User: The target is a DNA-binding helix-turn-helix protein from Bacillota.

Target sequence: MPSNQFQVALEMSKLIFKVRLRQLMDRDGILQRELADVVHVSPVLISKYVSGKTFPRYNKLLMIATYFQIPLDVLVGQDELSQLYLRAPTNNSNELKFIKSNLLTKFVEKYNIDPILAINHCKNEFY

Starting minibinder: MSKEELIALLKERLADLYKARDAYNAADAGQGDDDPLDPEEQNLQFAYVHAANLLLEVARRLQRKAPDDPESKGLVQLARDEIELPN

The predicted pose of the binder on its target:
Amino acid sequence: MPSNQFQVALEMSKLIFKVRLRQLMDRDGILQRELADVVHVSPVLISKYVSGKTFPRYNKLLMIATYFQIPLDVLVGQDELSQLYLRAPTNNSNELKFIKSNLLTKFVEKYNIDPILAINHCKNEFY
Amino acid sequence: MSKEELIALLKERLADLYKARDAYNAADAGQGDDDPLDPEEQNLQFAYVHAANLLLEVARRLQRKAPDDPESKGLVQLARDEIELPN
């Protein structure tokens, strides 16, 4: 059976995904019905993805990531920046703060969404 | 990590990806795309997504370590093809 840590990671990925999906839709100006056409699902199912009631099957995750031109790890919060923020270090040194700030800047430059919104949502649900 | 160690690790992650994919596909056989995943299917899908991301990480490391090595280039491309298909 999956460990408790595995289940927590799964739930974190679901929470990050729904926020990032909304951000990507807003970034590109795509409506739920239009995204439904892109990924070949009903608009009702897209609504469930956005609300977090349902997590997409792997082929749909890949289609979403491909459409928005982002890597799969970014879509589900397994990228370096997200993992660094979600793993709570015991110390927030000035060096660590600089590294986080540099990664944040590069993330926004590359993907044009605010990565912290999803991370903060995830933290609020678990802490 | 040496080039040879990264190649071995990439092959291990690729095997892990295939195993996770096969397990997920076996559990999802006969299900419609719109059907909700039950908890076991969700766990198998998360394991599959996780295996894909671990493979991607190793592929990126190998590409940086040995960008001009023909064997490494072939393995990196294979990993990318198995993880993400371009439009």

All structures and binding effects discussed here are computed predictions, not laboratory measurements.

Sort the binder substitution Q42W into one of three bins: stronger binder, weaker binder, or no change.

Model: Weaker binder, by prediction. Gln42, in the binder's second helix, hydrogen bonds to target Lys14. With tryptophan there, no reliable binding arrangement emerges. The bulky ring may fit poorly at this polar contact, though that is an inference. The starting design remains the template, the best design so far, on which the next variant is built.

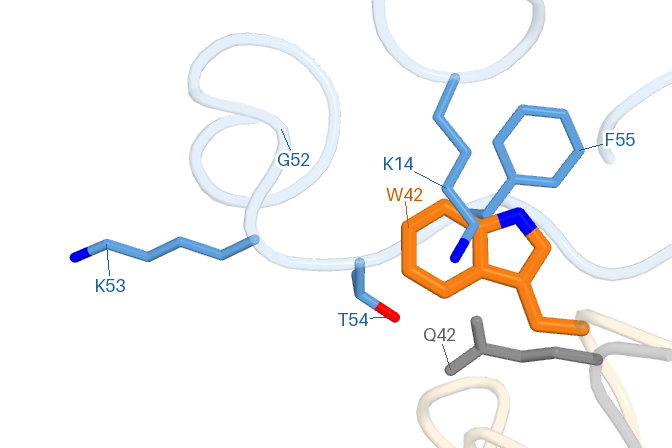
Q42W near target Lys14 and Phe55, with the old side chain gray, the new one orange and target residues blue. Here and below, any dashes link polar atoms that lie close in one sampled model; the text goes by what most predictions agree on, which may be fewer bonds.

User: Quick sanity check on E57Q: gain, loss, or wash?

Model: A predicted gain. Glu57, in binder helix 2, has no consistent partner, whereas Gln57 hydrogen bonds to target Asp73 and the backbone of target Gln78. The amide probably suits this acidic patch because it removes a negative charge and can donate hydrogen bonds. Binder Val49 loses contact with target Leu72, but E57Q joins the template.

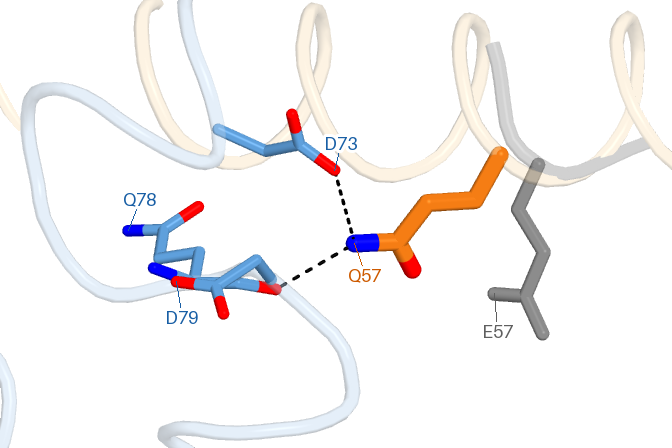
E57Q beside target Asp73, Gln78 and Asp79.

User: Imagine a variant that differs from the template only by Y24F. How would its affinity compare?

Model: Predicted affinity is roughly unchanged. Tyr24, in binder helix 1, only grazes target Arg57, and phenylalanine makes no lasting contact. The hydroxyl seems to contribute little in this template, which keeps its tyrosine.

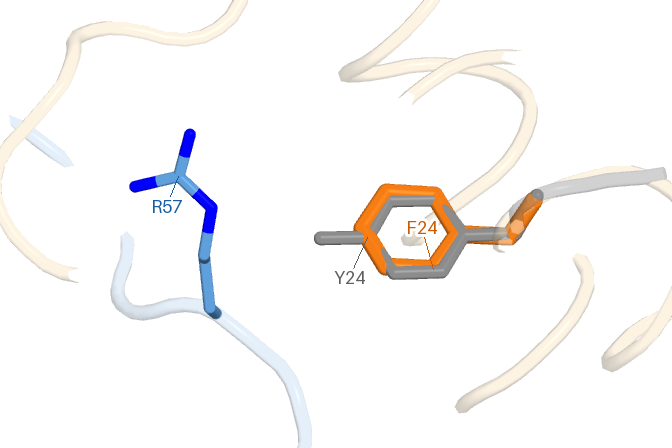
Y24F with target Arg57.

User: Does V49S make a stronger binder, a weaker one, or no change?

Model: A much weaker binder is predicted. Val49, in binder helix 2, rests against target Tyr58, and the serine variant cannot be placed on the target with confidence. A small polar side chain probably cannot replace valine's nonpolar contact with the ring. Valine stays.

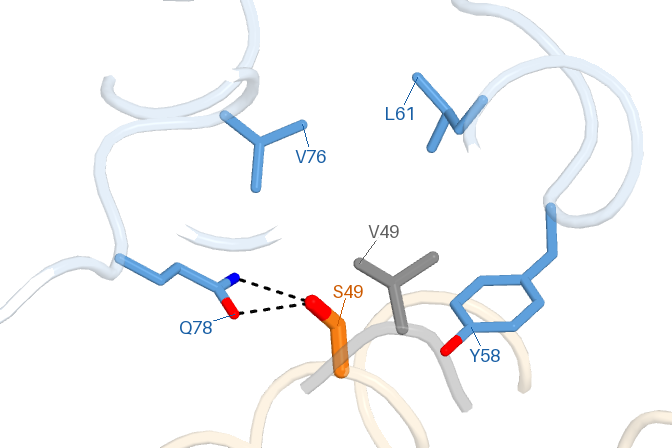
V49S among target Tyr58, Leu61, Val76 and Gln78.

User: D34A together with Q42R: gain, loss, or wash?

Model: A large predicted loss. In the template, the binder's loop residue Asp34 brushes target Ser42, Leu45 and Arg57, while binder Gln42 lies against target Lys14 and hydrogen bonds to it. The variant has no dependable bound structure. Arginine may repel that lysine, and removing an acid may weaken attraction to a basic surface, but the two effects cannot be separated. Neither substitution is kept.

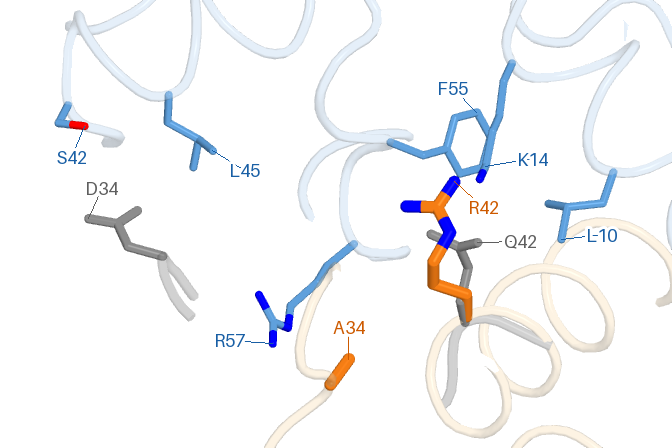
Q42R and D34A overlaid on the template's pose, with target Lys14, Ser42, Leu45 and Arg57.

User: Suppose the template takes both N43Q and L56Y. How would affinity compare?

Model: Expected affinity is far lower. In binder helix 2, Asn43 contacts target Pro2 and Phe6 and hydrogen bonds to target Gln7, while binder Leu56 skims target Pro71, Leu72 and Asp73. Both replacements are larger, so crowding is plausible, but the variant's placement is too uncertain to show a cause. The template stands.

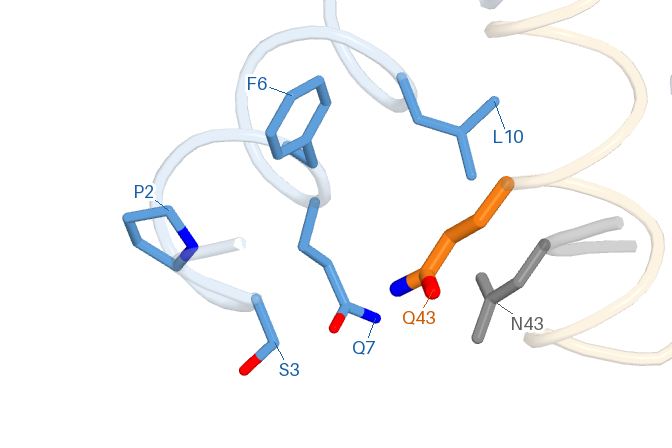
N43Q near target Pro2, Phe6 and Gln7.

User: Which bin for D28V: stronger, weaker, or no change?

Model: Stronger, as modelled. Asp28, in binder helix 1, forms a salt bridge with target Arg57, which valine hardly reaches. However, binder Gln31 gains a hydrogen bond to that arginine. The exchange of partners may help, although the contacts do not fully explain why it outweighs a salt bridge. D28V is carried forward.

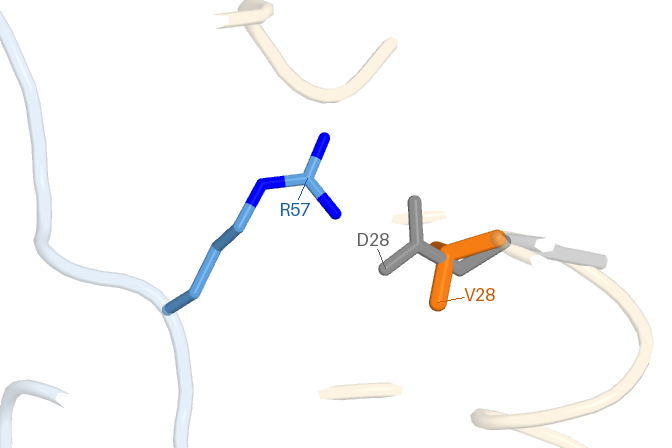
D28V with target Arg57.

User: Quick check on Q31S plus Y48Q: gain, loss, or wash?

Model: A computed loss. Gln31, in the binder's loop, lies along target Arg57 and hydrogen bonds to it, while the shorter serine scarcely touches it. In binder helix 2, Gln48 still meets target Tyr58, as Tyr48 does. Binder Asn87 also gains contact with that ring, but binder Asp33 loses its packing and salt bridge with target Lys60. A looser loop may be responsible, though neither substitution is isolated. Both are dropped.

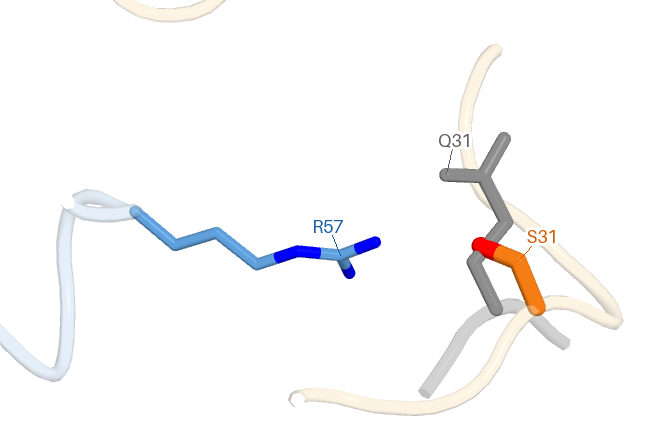
Q31S with target Arg57.

User: Picture the template with only A52L changed. How does its affinity compare?

Model: It is predicted to be comparable. Either side chain at this helix 2 position touches target Tyr58. Binder Tyr24 and Gln45 gain contact with that ring, and binder Phe46 with target Ser13. Meanwhile, binder Asp33 loses its salt bridge to target Lys60, and binder Asn53 loses contact with target Leu72 and its bond to the backbone of target Asp73. These shifts may cancel out. Alanine stays.

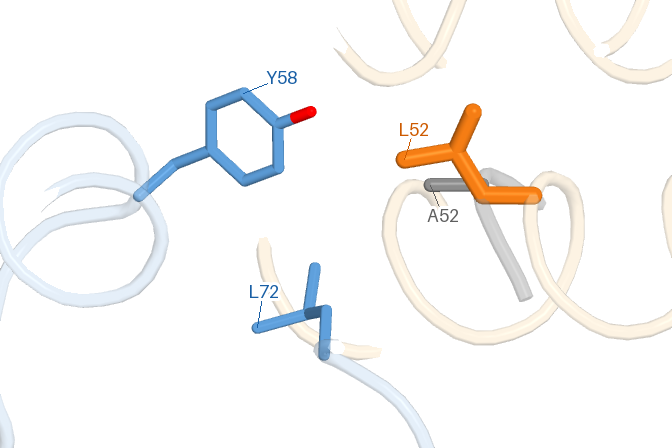
A52L beside target Tyr58 and Leu72.

User: Sort F46N: stronger binder, weaker binder, or no change?

Model: Weaker binder, in the prediction. Phe46, in binder helix 2, covers Phe6, Ala9 and Leu10 on a target helix, and asparagine reaches only the leucine. Binder Gln42 also loses its hydrogen bond to target Lys14, and binder Asn43 its packing against target Pro2 and Phe6. A small amide appears to be a poor cover for this hydrophobic patch, so the template keeps phenylalanine.

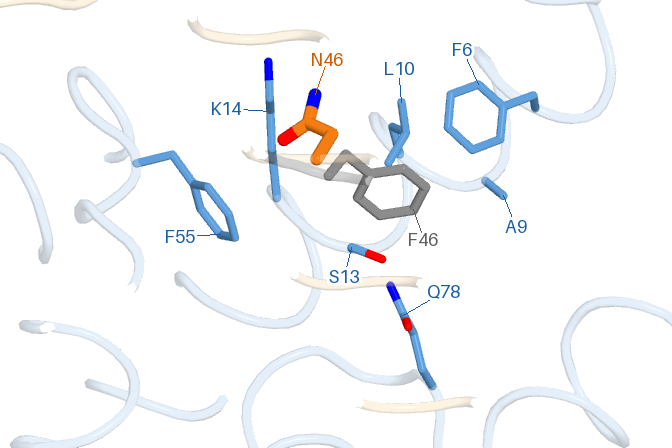
F46N facing target Phe6, Ala9 and Leu10.

User: And F46E: gain, loss, or wash?

Model: A predicted loss. Glutamate retains the ring's contacts with target Phe6, Ala9 and Leu10 and adds hydrogen bonds to target Ser13 and Gln78. Binder Gln45 gains contact with target Tyr58, while binder Asn43 comes away from target Pro2 and Phe6. The new bonds probably do not repay the cost of moving a charge from water into nonpolar surroundings. The template is unchanged.

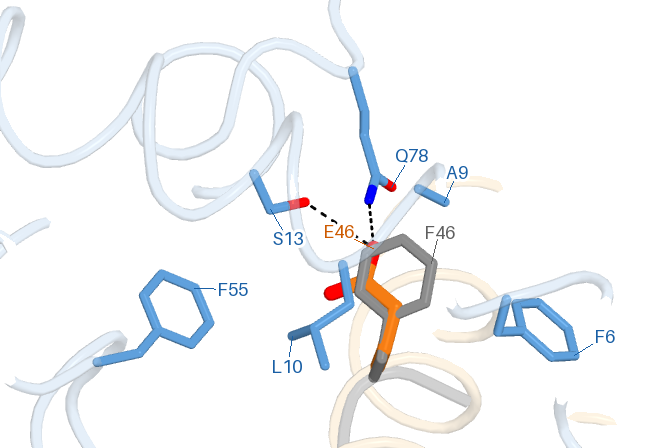
F46E with target Phe6, Leu10, Ser13 and Gln78.

User: Imagine D35A and Q45N made together. How would affinity compare with the template's?

Model: Predicted affinity is much higher. The binder's loop residue 35 hydrogen bonds to target Arg57 through its backbone, which alanine can do too. In binder helix 2, Asn45 preserves glutamine's bonds to the backbone of target Pro56 and Tyr58 and its packing against target Arg57.

The differences lie nearby. Binder Tyr24 gains a hydrogen bond to target Arg57, binder Asp34 meets target Val41, and binder Gln42 switches its hydrogen bond from target Lys14 to the backbone of target Phe55. The shorter amide may seat the helix closer, or alanine may settle the loop, but neither can be credited alone. Both enter the template.

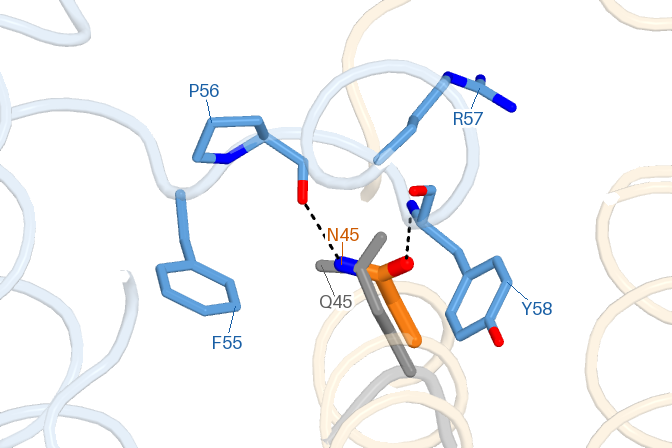
Q45N alongside target Pro56, Arg57 and Tyr58.

User: Where does Q31D with F46L fall: stronger, weaker, or no change?

Model: Weaker, as computed. Binder Asp31 lacks glutamine's hydrogen bond to target Arg57. Binder Phe46 spans target Phe6, Ala9, Leu10, Ser13 and Phe55 in this template, whereas leucine meets target Leu10, Lys14 and Phe55. Binder Tyr24 also loses its bond to target Arg57, and binder Asp33 its hold on target Lys60. Either substitution could be responsible, and neither is kept.

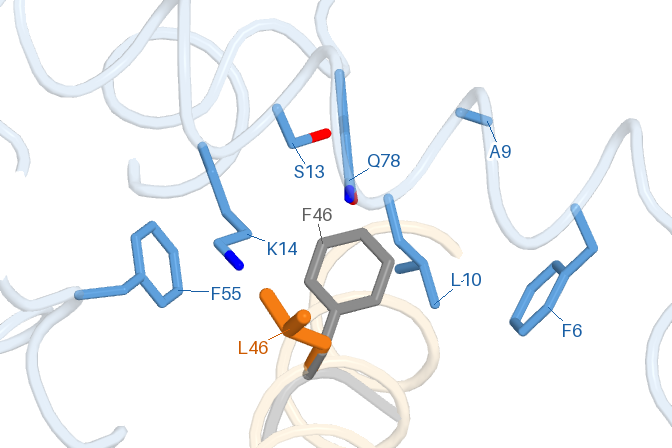
F46L among target Phe6, Leu10, Lys14 and Phe55.

User: Sanity check on Y24E with F46Q: gain, loss, or wash?

Model: A large modelled loss. Binder Glu24 turns tyrosine's hydrogen bond with target Arg57 into a salt bridge, and binder Val28 gains contact there. Yet binder Gln31 and the backbones of binder Asp33 and Ala35 all lose their bonds to that arginine. Binder Gln46 touches target Leu10, Lys14 and Phe55 but gives up target Phe6, Ala9 and Ser13. Both the disrupted loop bonds and the missing ring may contribute. The template stays.

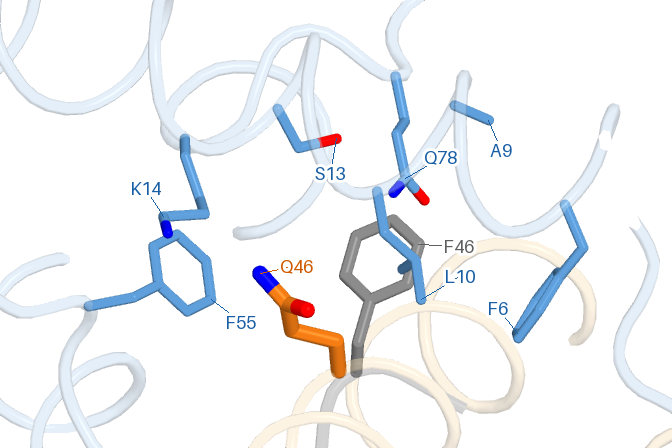
F46Q near target Phe6, Leu10, Lys14 and Phe55.

User: If Y48F is the only difference from the template, how does affinity compare?

Model: It is expected to be about the same. Both rings lie against target Tyr58, suggesting that the hydroxyl of binder Tyr48 is dispensable. The template retains tyrosine.

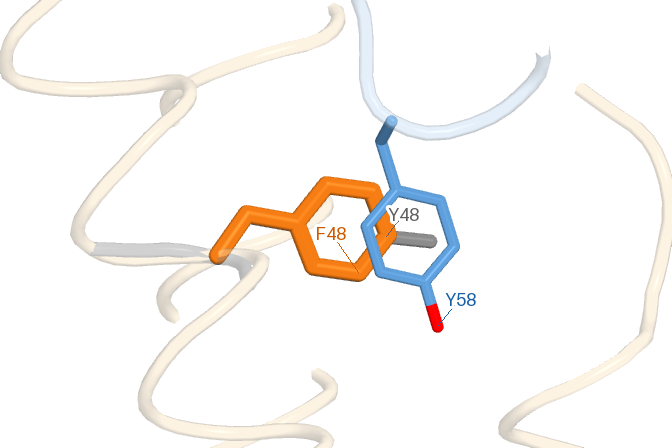
Y48F beside target Tyr58.

User: Which bin does V49F belong in: stronger, weaker, or no change?

Model: Far weaker, by prediction. Binder Val49 sits against target Tyr58 and Leu61. Phenylalanine additionally reaches target Ser13, Phe55 and Val76, but binder Gln57 loses its hydrogen bond to target Asp73. The ring may overfill the site and shift the helix. Since serine also fares badly, the site seems to need a compact nonpolar side chain. Valine remains.

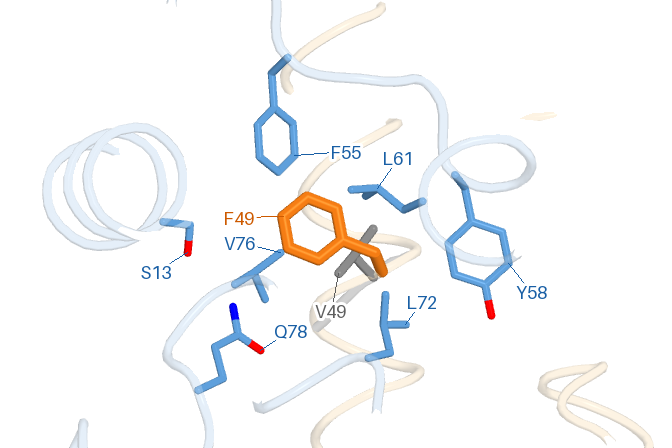
V49F among target Ser13, Phe55, Tyr58, Leu61 and Val76.

User: L85D: gain, loss, or wash?

Model: A predicted wash. Leu85, in the binder's C-terminal tail, touches target Leu62, while aspartate finds no regular partner. This peripheral contact apparently matters little. The substitution is not carried forward.

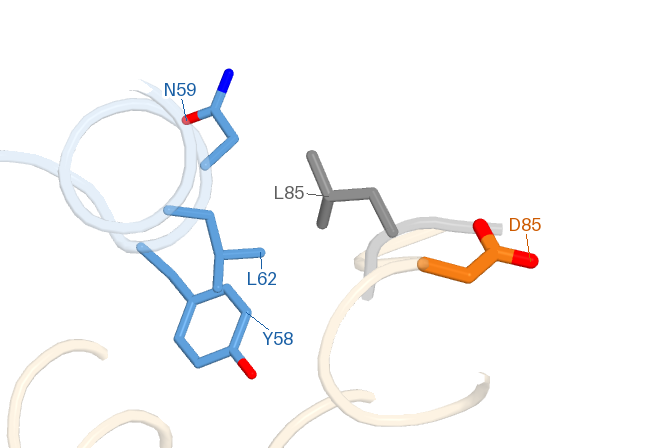
L85D near target Tyr58, Asn59 and Leu62.

User: Imagine changing only N53V. How would affinity compare?

Model: Computed affinity is roughly unchanged. Asn53, in binder helix 2, nestles against target Leu72, Asp73 and Gln78, hydrogen bonding to the aspartate's backbone and to the glutamine. Valine keeps the packing without those bonds, while binder Val49 gains contact with target Val76 and binder Leu56 with target Asp73. Added packing may offset the lost bonds. Asparagine stays.

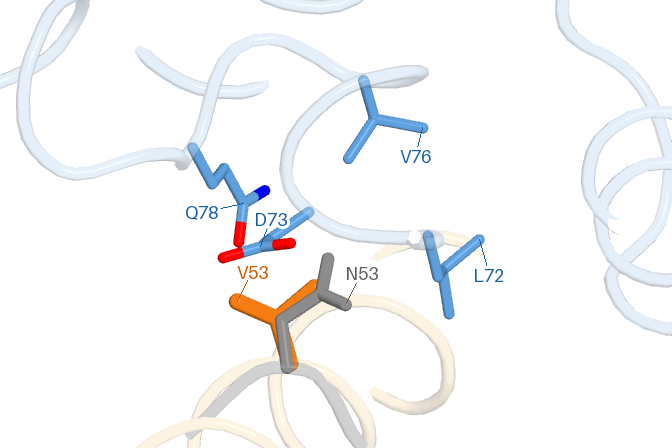
N53V with target Leu72, Asp73, Val76 and Gln78.

User: Which design is best overall?

Model: The template carrying D28V, D35A, Q45N and E57Q. It is predicted to bind far better than the start, with a confidently modelled interface.

Its sequence: MSKEELIALLKERLADLYKARDAYNAAVAGQGDDAPLDPEEQNLNFAYVHAANLLLQVARRLQRKAPDDPESKGLVQLARDEIELPN

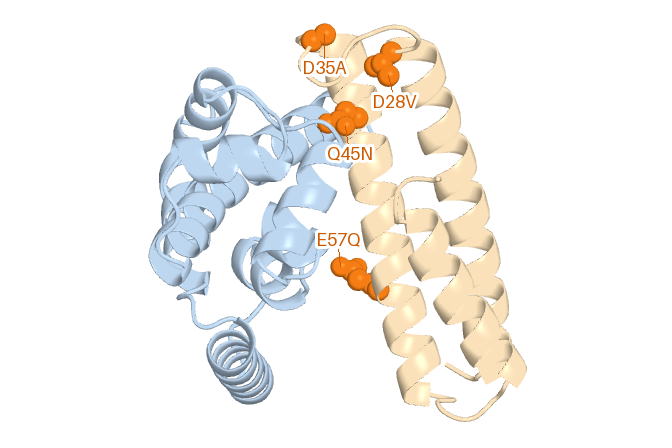
The whole final complex, with the target pale blue, the binder pale orange and side chains that differ from the start as orange spheres.

User: What does this target want from a binder?

Model: The predictions favor a nonpolar center on binder helix 2: phenylalanine at 46 over target Phe6, Ala9 and Leu10, and compact valine at 49 against target Tyr58 and Leu61.

Around it, they favor neutral amides. Binder Gln57 bonds to target Asp73, while binder Gln42 and Asn45 bond to the target backbone between Phe55 and Tyr58, though the asparagine is assessed only together with D35A. Target Arg57 is held by binder Tyr24, Gln31 and the loop backbone, with valine preferred over aspartate at binder position 28. Binder positions 48, 52, 53 and 85 tolerate phenylalanine, leucine, valine and aspartate, respectively.

The predictions argue against polar or charged side chains at binder position 46, a small polar or bulky aromatic one at 49, and tryptophan at 42. Variants that loosen the binder loop's hydrogen bonds to target Arg57 also fare poorly, although each carries a second substitution that could share the blame.